The target is the phosphocarrier protein HPr, from the Terrabacteria group.

Target sequence: MISGDVMVMNKSGLHARPAAMLVKTASDYKSTVNIEFNGRKGNAKSIIAVLALGVNNGARIKVSVDGEDEQAAFDAIIKLIETMKE

Starting nanobody, numbered sequentially along the chain: QVQLQESGGGLVQAGGSLRLSCAASGHTSGYNIRGWFRQAPGKEREFVGAIDWTDGDTSYADSVKDRFTISRDNAKNTVYLEMNNLKPEDTAVYYCAAFRADIDSGLDPDKLFYWGQGTQVTVSS

In silico complex, binder last:
Amino acid sequence: MISGDVMVMNKSGLHARPAAMLVKTASDYKSTVNIEFNGRKGNAKSIIAVLALGVNNGARIKVSVDGEDEQAAFDAIIKLIETMKE
Amino acid sequence: QVQLQESGGGLVQAGGSLRLSCAASGHTSGYNIRGWFRQAPGKEREFVGAIDWTDGDTSYADSVKDRFTISRDNAKNTVYLEMNNLKPEDTAVYYCAAFRADIDSGLDPDKLFYWGQGTQVTVSS
């Protein structure tokens, strides 16, 4: 299991298109991917769970990945979040 | 393609209620996450709530929990947002959305979700 914090700095946060792209990316991996924000935890492979977290611009979130491809999944998710432009 | 048509917006006094409707048409198969977003002037569009069409499970933003209820009518391919105890802070354009339930790397990024045109809700104090 790998976990780490990341700042969500894109304008819209994890809403709509950024959230859908996160789900799309996480779904490439066999590992379990979770996002934690303000004491709430959501499955990053579920669009409704990601949207319900309410992650806005400027939020600090925790990404947790557990599985056989966890390092690759973690790196991809962090890179996606750090490079989102919307 | 999915087409979404919102209706039911309007002006209401604080403490009042409104019910929004969103009728879906077109190729709606697989777009089973149906929900509502809102956009206040000068702000980004934000999540309000959604229903998973297959099992009826709902999720809501914390700011509207216990005041807003999402329901569906399968025969009409329509989702509803019942808004109670409205506050001036709820003033926004409300958009219906439909998302693919099975988002994976093979899906075209331009087909992950669709928006309706929006309906204005104004809550006066």

All structures and binding effects described here are computed, not measured.

## Round 1: CDR2 and CDR3

The binder's Asp110 forms a salt bridge with target Arg17, and its Ser105 hydrogen-bonds to target Lys24 and Asp28, while its Ile51 and Asp104 only graze HPr. What does p.Ile51Leu + p.Asp104Glu + p.Ser105Asp + p.Asp110Trp do?

Prediction: Predicted affinity falls sharply from the starting design, and no reliable complex emerges. Losing the salt bridge and placing an acid near target Asp28 may both contribute.

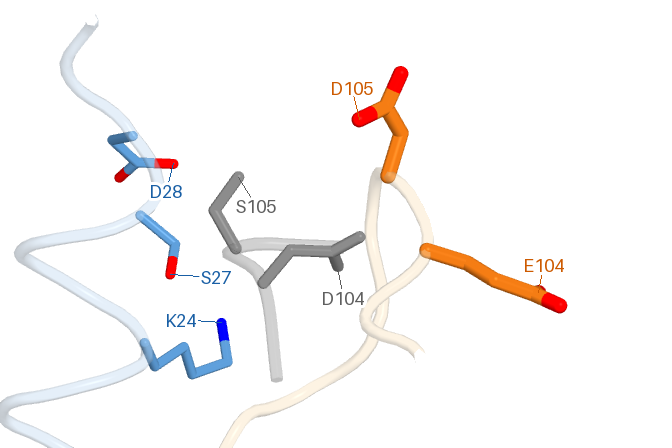
Changes p.Ser105Asp + p.Asp104Glu are overlaid on the earlier pose near target Lys24, Ser27 and Asp28, with old side chains gray, new ones orange and target residues blue. Dashes in these pictures mark polar contacts in a single prediction; the discussion ignores those that don't recur across predictions.

## Round 2: Positions 59, 109, 112 and 113

Binder Ser59 rests on target Ile48, while binder Pro109, Leu112 and Phe113 together cover target Ala16, Arg17, Ala20 and Lys24. How does p.Ser59Ile + p.Pro109Ala + p.Leu112Ala + p.Phe113Arg fare?

Prediction: The variant is predicted to bind far more weakly, and its placement is uncertain. It plausibly loses hydrophobic cover while bringing a repelling charge toward target Arg17.

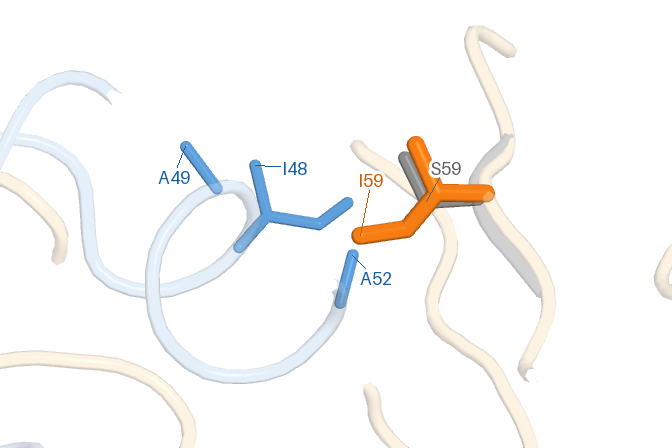
Change p.Ser59Ile is overlaid on the earlier pose beside target Ile48, Ala49 and Ala52.

## Round 3: Position 50

In CDR2, binder Ala50 sits against target Ile48. What happens with p.Ala50Phe?

Prediction: The change is computed to be strongly unfavorable, with no dependable binding geometry. There is probably no room for a ring here.

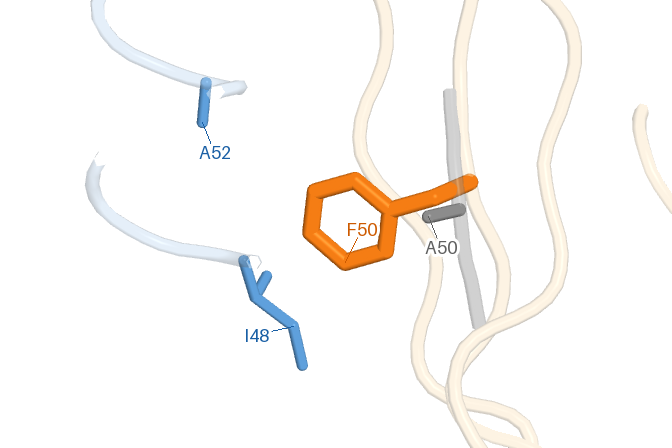
Change p.Ala50Phe appears with target Ile48 and Ala52.

## Round 4: Along CDR3

Binder Phe99 and Phe113 together contact target Ala16, Arg17, Ala20, Ile47 and Leu51. Recalling binder Asp110's salt bridge and Asp104's marginal role, what do you expect of p.Phe99Met + p.Asp104Ile + p.Asp110Trp + p.Phe113Thr?

Prediction: Predicted affinity is much lower, and the complex cannot be modelled convincingly. Removing both rings and a charge pair likely takes away too much support.

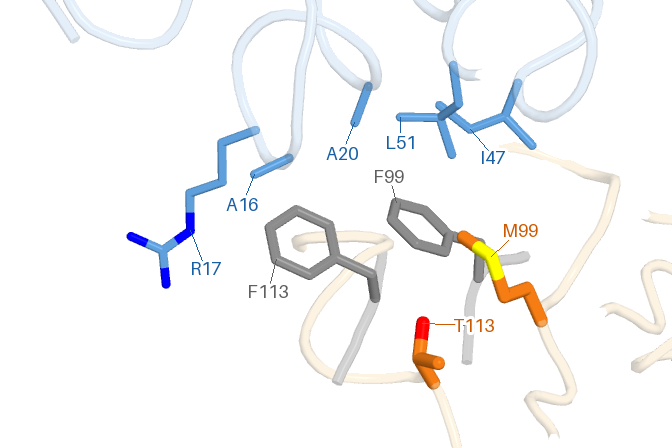
Changes p.Phe99Met + p.Phe113Thr appear with target Ala16, Arg17, Ala20, Ile47 and Leu51.

## Round 5: Position 33

Binder Ile33, in CDR1, leans on target Ile47. What follows from p.Ile33Tyr?

Prediction: Predicted affinity rises, making this the best design so far. Tyr33 reaches both target Ile47 and Ile48, and binder Phe47 and Phe99 also gain contact with Ile48, although some other contacts lapse. The broad ring seems to help gather aromatic side chains around this hydrophobic patch.

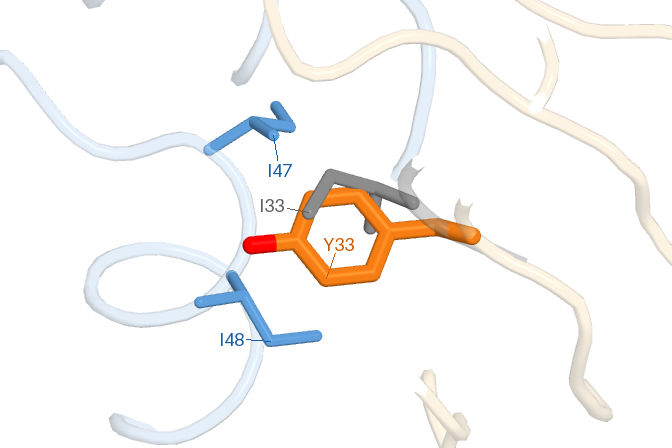
Change p.Ile33Tyr is shown beside target Ile47 and Ile48.

## Round 6: Positions 33 and 107

Binder Tyr33 now spans those isoleucines, and binder Leu107 brushes target Lys24. Where does p.Tyr33Met + p.Leu107Gln lead?

Prediction: The predicted effect is negative. Met33 holds only target Ile48, and Gln107 gains a backbone hydrogen bond with target Lys24. That bond may not make up for the lost ring.

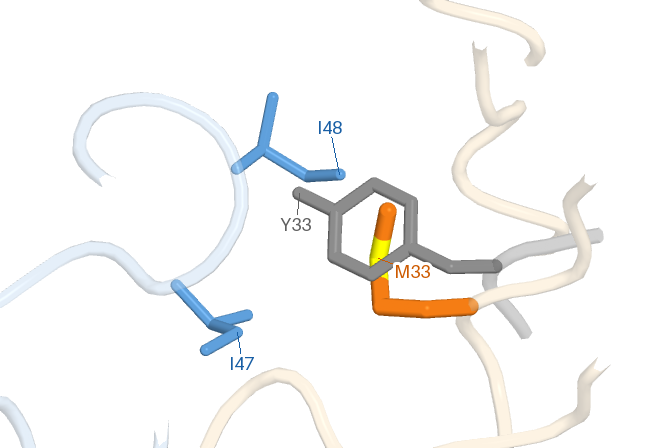
Change p.Tyr33Met is shown beside target Ile47 and Ile48.

## Round 7: Position 101

Binder Ala101 scarcely reaches target Ile47. Which way does p.Ala101Asp move things?

Prediction: Predicted affinity falls, even though Asp101 now lies against Ile47. Stripping water from a charge beside a hydrophobic residue may cost more than the contact returns.

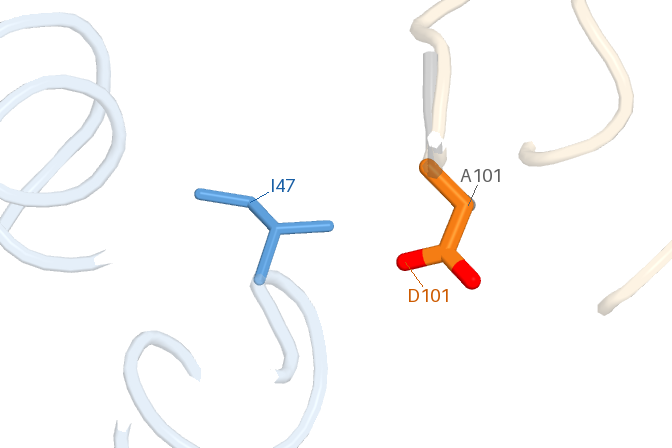
Change p.Ala101Asp is drawn with target Ile47.

## Round 8: Position 99

Binder Phe99 nestles among target Ile47, Ile48 and Leu51. What comes of p.Phe99Trp?

Prediction: This design is predicted to bind much more weakly, without a trustworthy pose. The larger indole probably overfills the space.

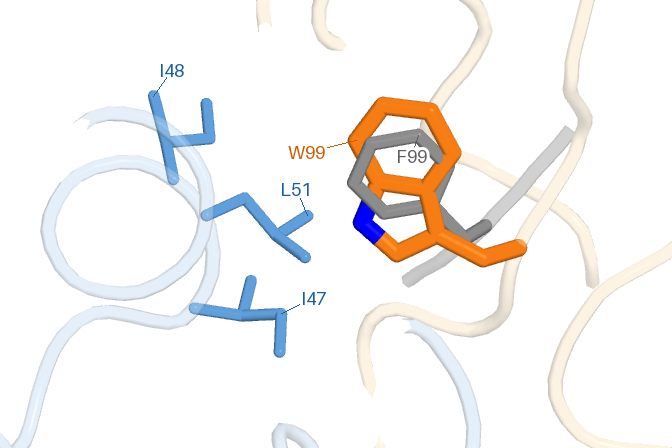
Change p.Phe99Trp is drawn with target Ile47, Ile48 and Leu51.

## Round 9: Positions 99, 103, 105 and 112

Near Phe99, binder Ile103 meets target Val23, Lys24 and Ile47. Binder Ser105 hydrogen-bonds to target Lys24, and binder Leu112 covers target Ala20. What about p.Phe99Leu + p.Ile103Lys + p.Ser105Trp + p.Leu112Phe?

Prediction: The set is computed to be highly unfavorable. Leu99 only skims the hydrophobic patch and Lys103 finds no lasting partner. These losses likely outweigh Trp105 reaching target Ser27 and Phe112 staying on target Ala20.

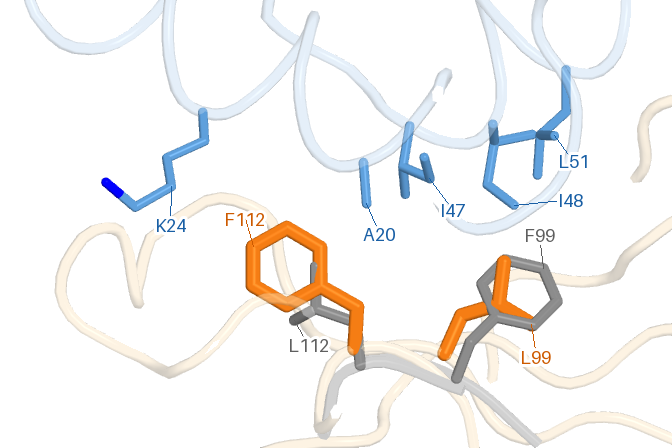
Changes p.Phe99Leu + p.Leu112Phe appear with target Ala20, Lys24, Ile47, Ile48 and Leu51.

## Round 10: Position 111

Binder Lys111 has no stable contact with HPr. Does the charge reversal p.Lys111Glu matter?

Prediction: Predicted affinity is about the same, and the change is not kept. A few neighboring contacts slip, but Glu111 also stays unengaged, which may explain the tolerance.

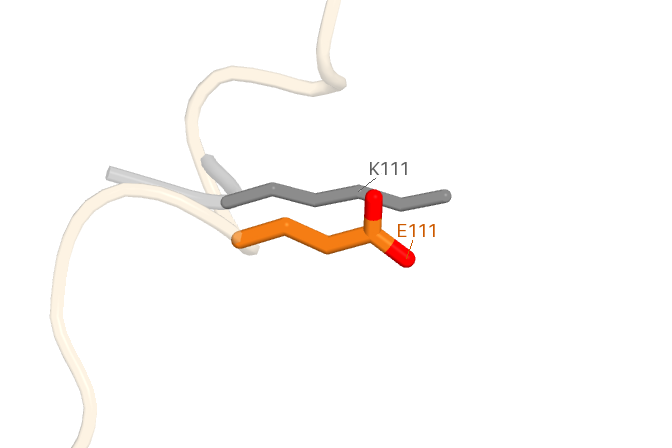
Change p.Lys111Glu is shown with no target residue nearby.

## Round 11: Positions 33 and 110

Binder Tyr33 lies across target Ile47 and Ile48, and binder Asp110 pairs with target Arg17. What does p.Tyr33Leu + p.Asp110Gly bring?

Prediction: Predicted affinity is lower. Leu33 retains only target Ile48, and Gly110 gives up the salt bridge. Either loss could be responsible.

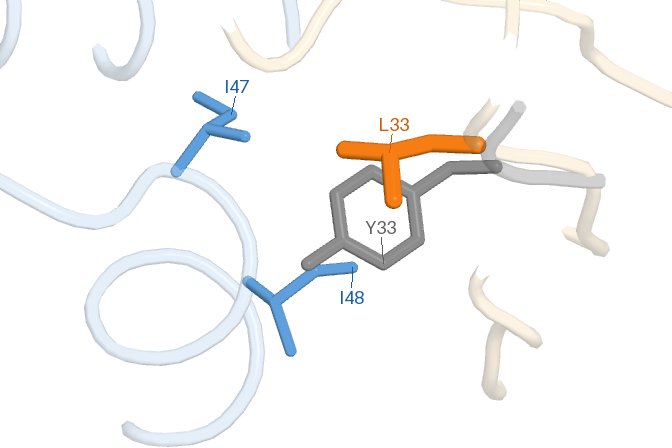
Change p.Tyr33Leu appears beside target Ile47 and Ile48.

## Round 12: Position 55

Binder Asp55, in CDR2, lacks a regular partner on the target. How does p.Asp55Asn turn out?

Prediction: The predicted effect is roughly neutral, and Asp55 stays. Asparagine finds no partner either, suggesting that this charge matters little.

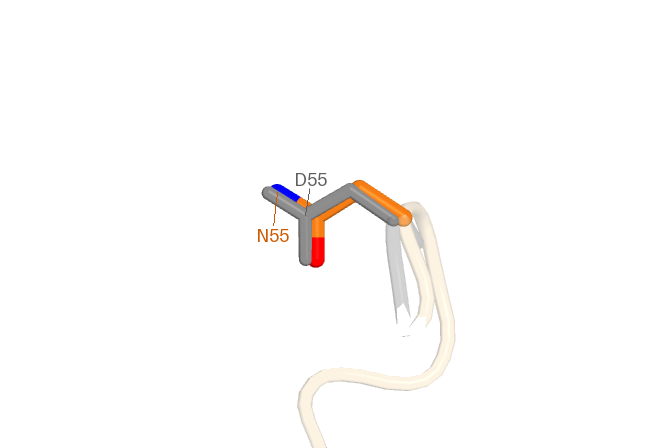
Change p.Asp55Asn is shown with no target residue in range.

## Round 13: Positions 33 and 50

Alongside binder Tyr33 on the target's isoleucine pair, binder Ala50 lightly touches Ile48. What results from p.Tyr33Gly + p.Ala50Gly?

Prediction: The variant is predicted to bind more weakly. Gly33 disengages, Gly50 remains marginal, and binder Phe47 and Ser59 lose their packing against target Ile48. The surrounding cluster appears to loosen.

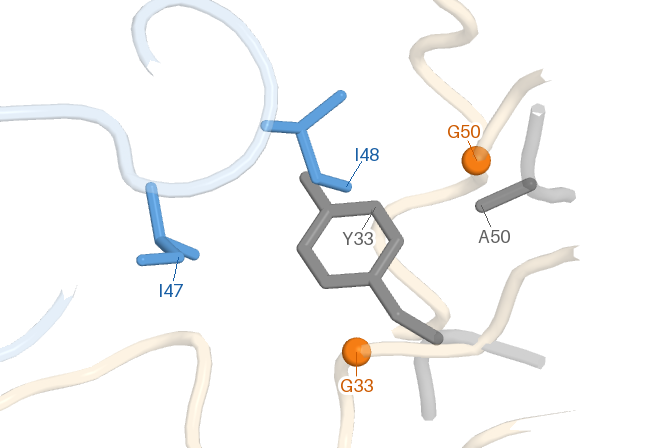
Changes p.Tyr33Gly + p.Ala50Gly appear beside target Ile47 and Ile48.

## Round 14: Across the CDRs

Binder Tyr33 and Ser59 share target Ile48, while binder Ser105 hydrogen-bonds to target Lys24 and binder Leu107 grazes it. How does p.Tyr33Lys + p.Ser59Ala + p.Ser105Thr + p.Leu107Tyr compare?

Prediction: Predicted affinity falls steeply. Lys33 still reaches both target isoleucines, but Ala59 and Thr105 make only faint contact, and Tyr107 makes none that lasts. A charge on the hydrophobic patch may compound those losses.

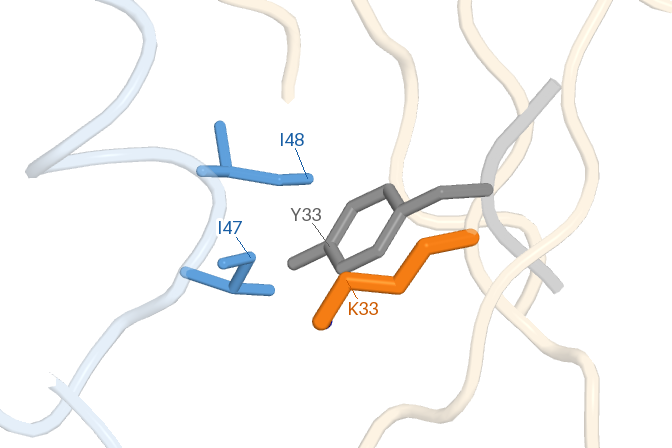
Change p.Tyr33Lys is drawn with target Ile47 and Ile48.

## Round 15: Positions 100 and 112

Binder Arg100 just reaches target Ile47, and binder Leu112 rests on target Ala20. What would you guess for p.Arg100Pro + p.Leu112Val?

Prediction: The pair is computed to be favorable and joins Tyr33 in the best design so far. Both positions keep similar contacts, while binder Pro109 gains packing with target Arg17, and binder Phe113 with target Leu51. Proline may stiffen the loop helpfully, but neither change is tested alone.

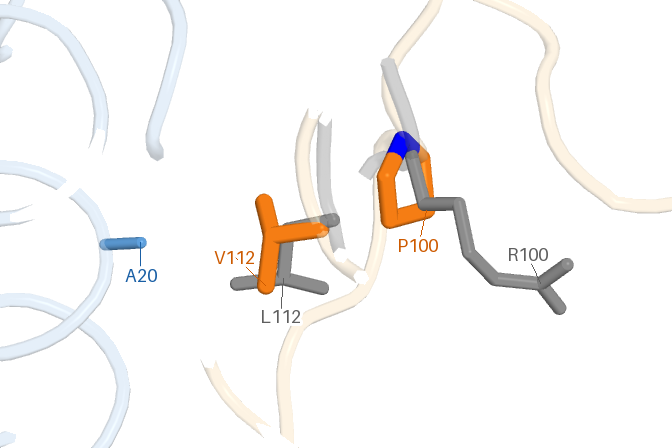
Changes p.Leu112Val + p.Arg100Pro are drawn with target Ala20.

## Round 16: Positions 33 and 112

With binder Tyr33 on target Ile47 and Ile48, and binder Val112 on target Ala20, what does p.Tyr33Ile + p.Val112Ala do?

Prediction: The predicted effect is negative. Ile33 keeps only target Ile48, and Ala112 hardly reaches target Ala20. Thinner packing is the likely cause, consistent with round 5.

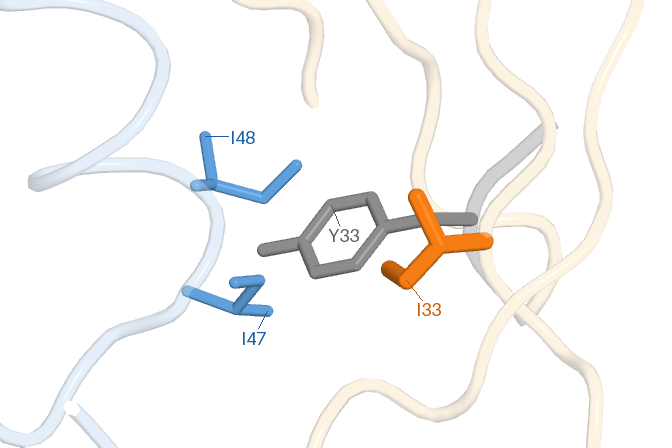
Change p.Tyr33Ile is shown beside target Ile47 and Ile48.

## Round 17: Positions 59, 101, 102 and 109

Binder Ser59 contacts target Ile48, and binder Pro109 contacts target Arg17 and Met21. The binder's Ala101 brushes target Ile47, while its Asp102 is unengaged. What follows from p.Ser59Val + p.Ala101Asp + p.Asp102Ser + p.Pro109Ile?

Prediction: Predicted affinity is higher, and all four changes are kept. Val59 stays on target Ile48, Ile109 spreads over target Ala20, Met21 and Lys24, and Ser102 grazes target Lys45. Asp101 forms a backbone-to-backbone hydrogen bond with target Ile47, from which binder Tyr33 withdraws.

Added hydrophobic packing may help. Asp101 alone is computed to be unfavorable, so perhaps removing the adjacent acid accommodates it, or the other changes outweigh its cost.

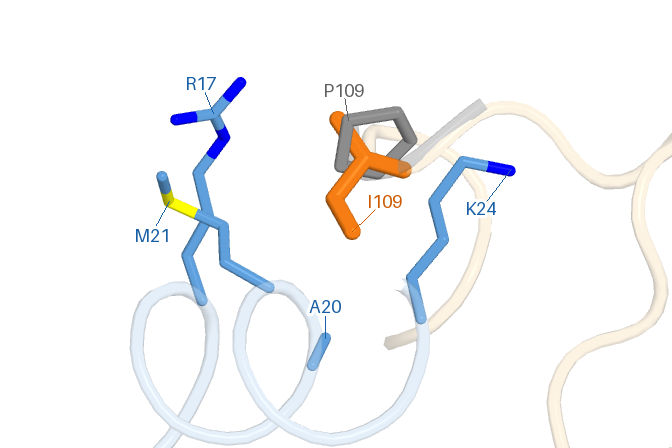
Change p.Pro109Ile appears with target Arg17, Ala20, Met21 and Lys24.

## The resulting design

The overall best carries p.Ile33Tyr + p.Ser59Val + p.Arg100Pro + p.Ala101Asp + p.Asp102Ser + p.Pro109Ile + p.Leu112Val and is predicted to bind far more tightly than the start.

Final sequence: QVQLQESGGGLVQAGGSLRLSCAASGHTSGYNYRGWFRQAPGKEREFVGAIDWTDGDTVYADSVKDRFTISRDNAKNTVYLEMNNLKPEDTAVYYCAAFPDSIDSGLDIDKVFYWGQGTQVTVSS

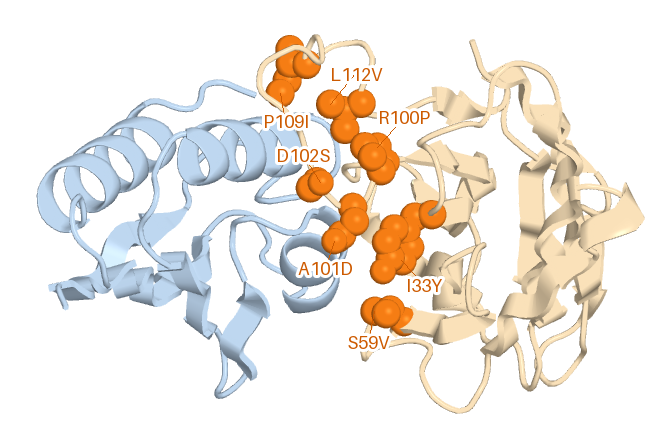
The whole final complex shows the target in pale blue and the binder in pale orange, with side chains that differ from the start as orange spheres.

## What HPr wants from a binder

The predictions favor hydrophobic cover for target Ile47, Ile48 and Leu51, supplied by binder Tyr33, Phe37, Phe47, Val59, Phe99 and Phe113. Single changes support tyrosine over isoleucine at binder position 33, alanine over phenylalanine at 50, and phenylalanine over tryptophan at 99.

They also favor aliphatic side chains at binder positions 103, 109 and 112, against the target helix from Ala20 to Lys24, and an acid at 110 for target Arg17, though this evidence comes from combined changes. Binder Asp62 adds a salt bridge to target Arg40, and Pro100 may help shape CDR3.

The predictions argue against crowding binder positions 50 and 99, stripping the aromatic rings, or placing positive charges at the hydrophobic binder positions 33, 103 and 113.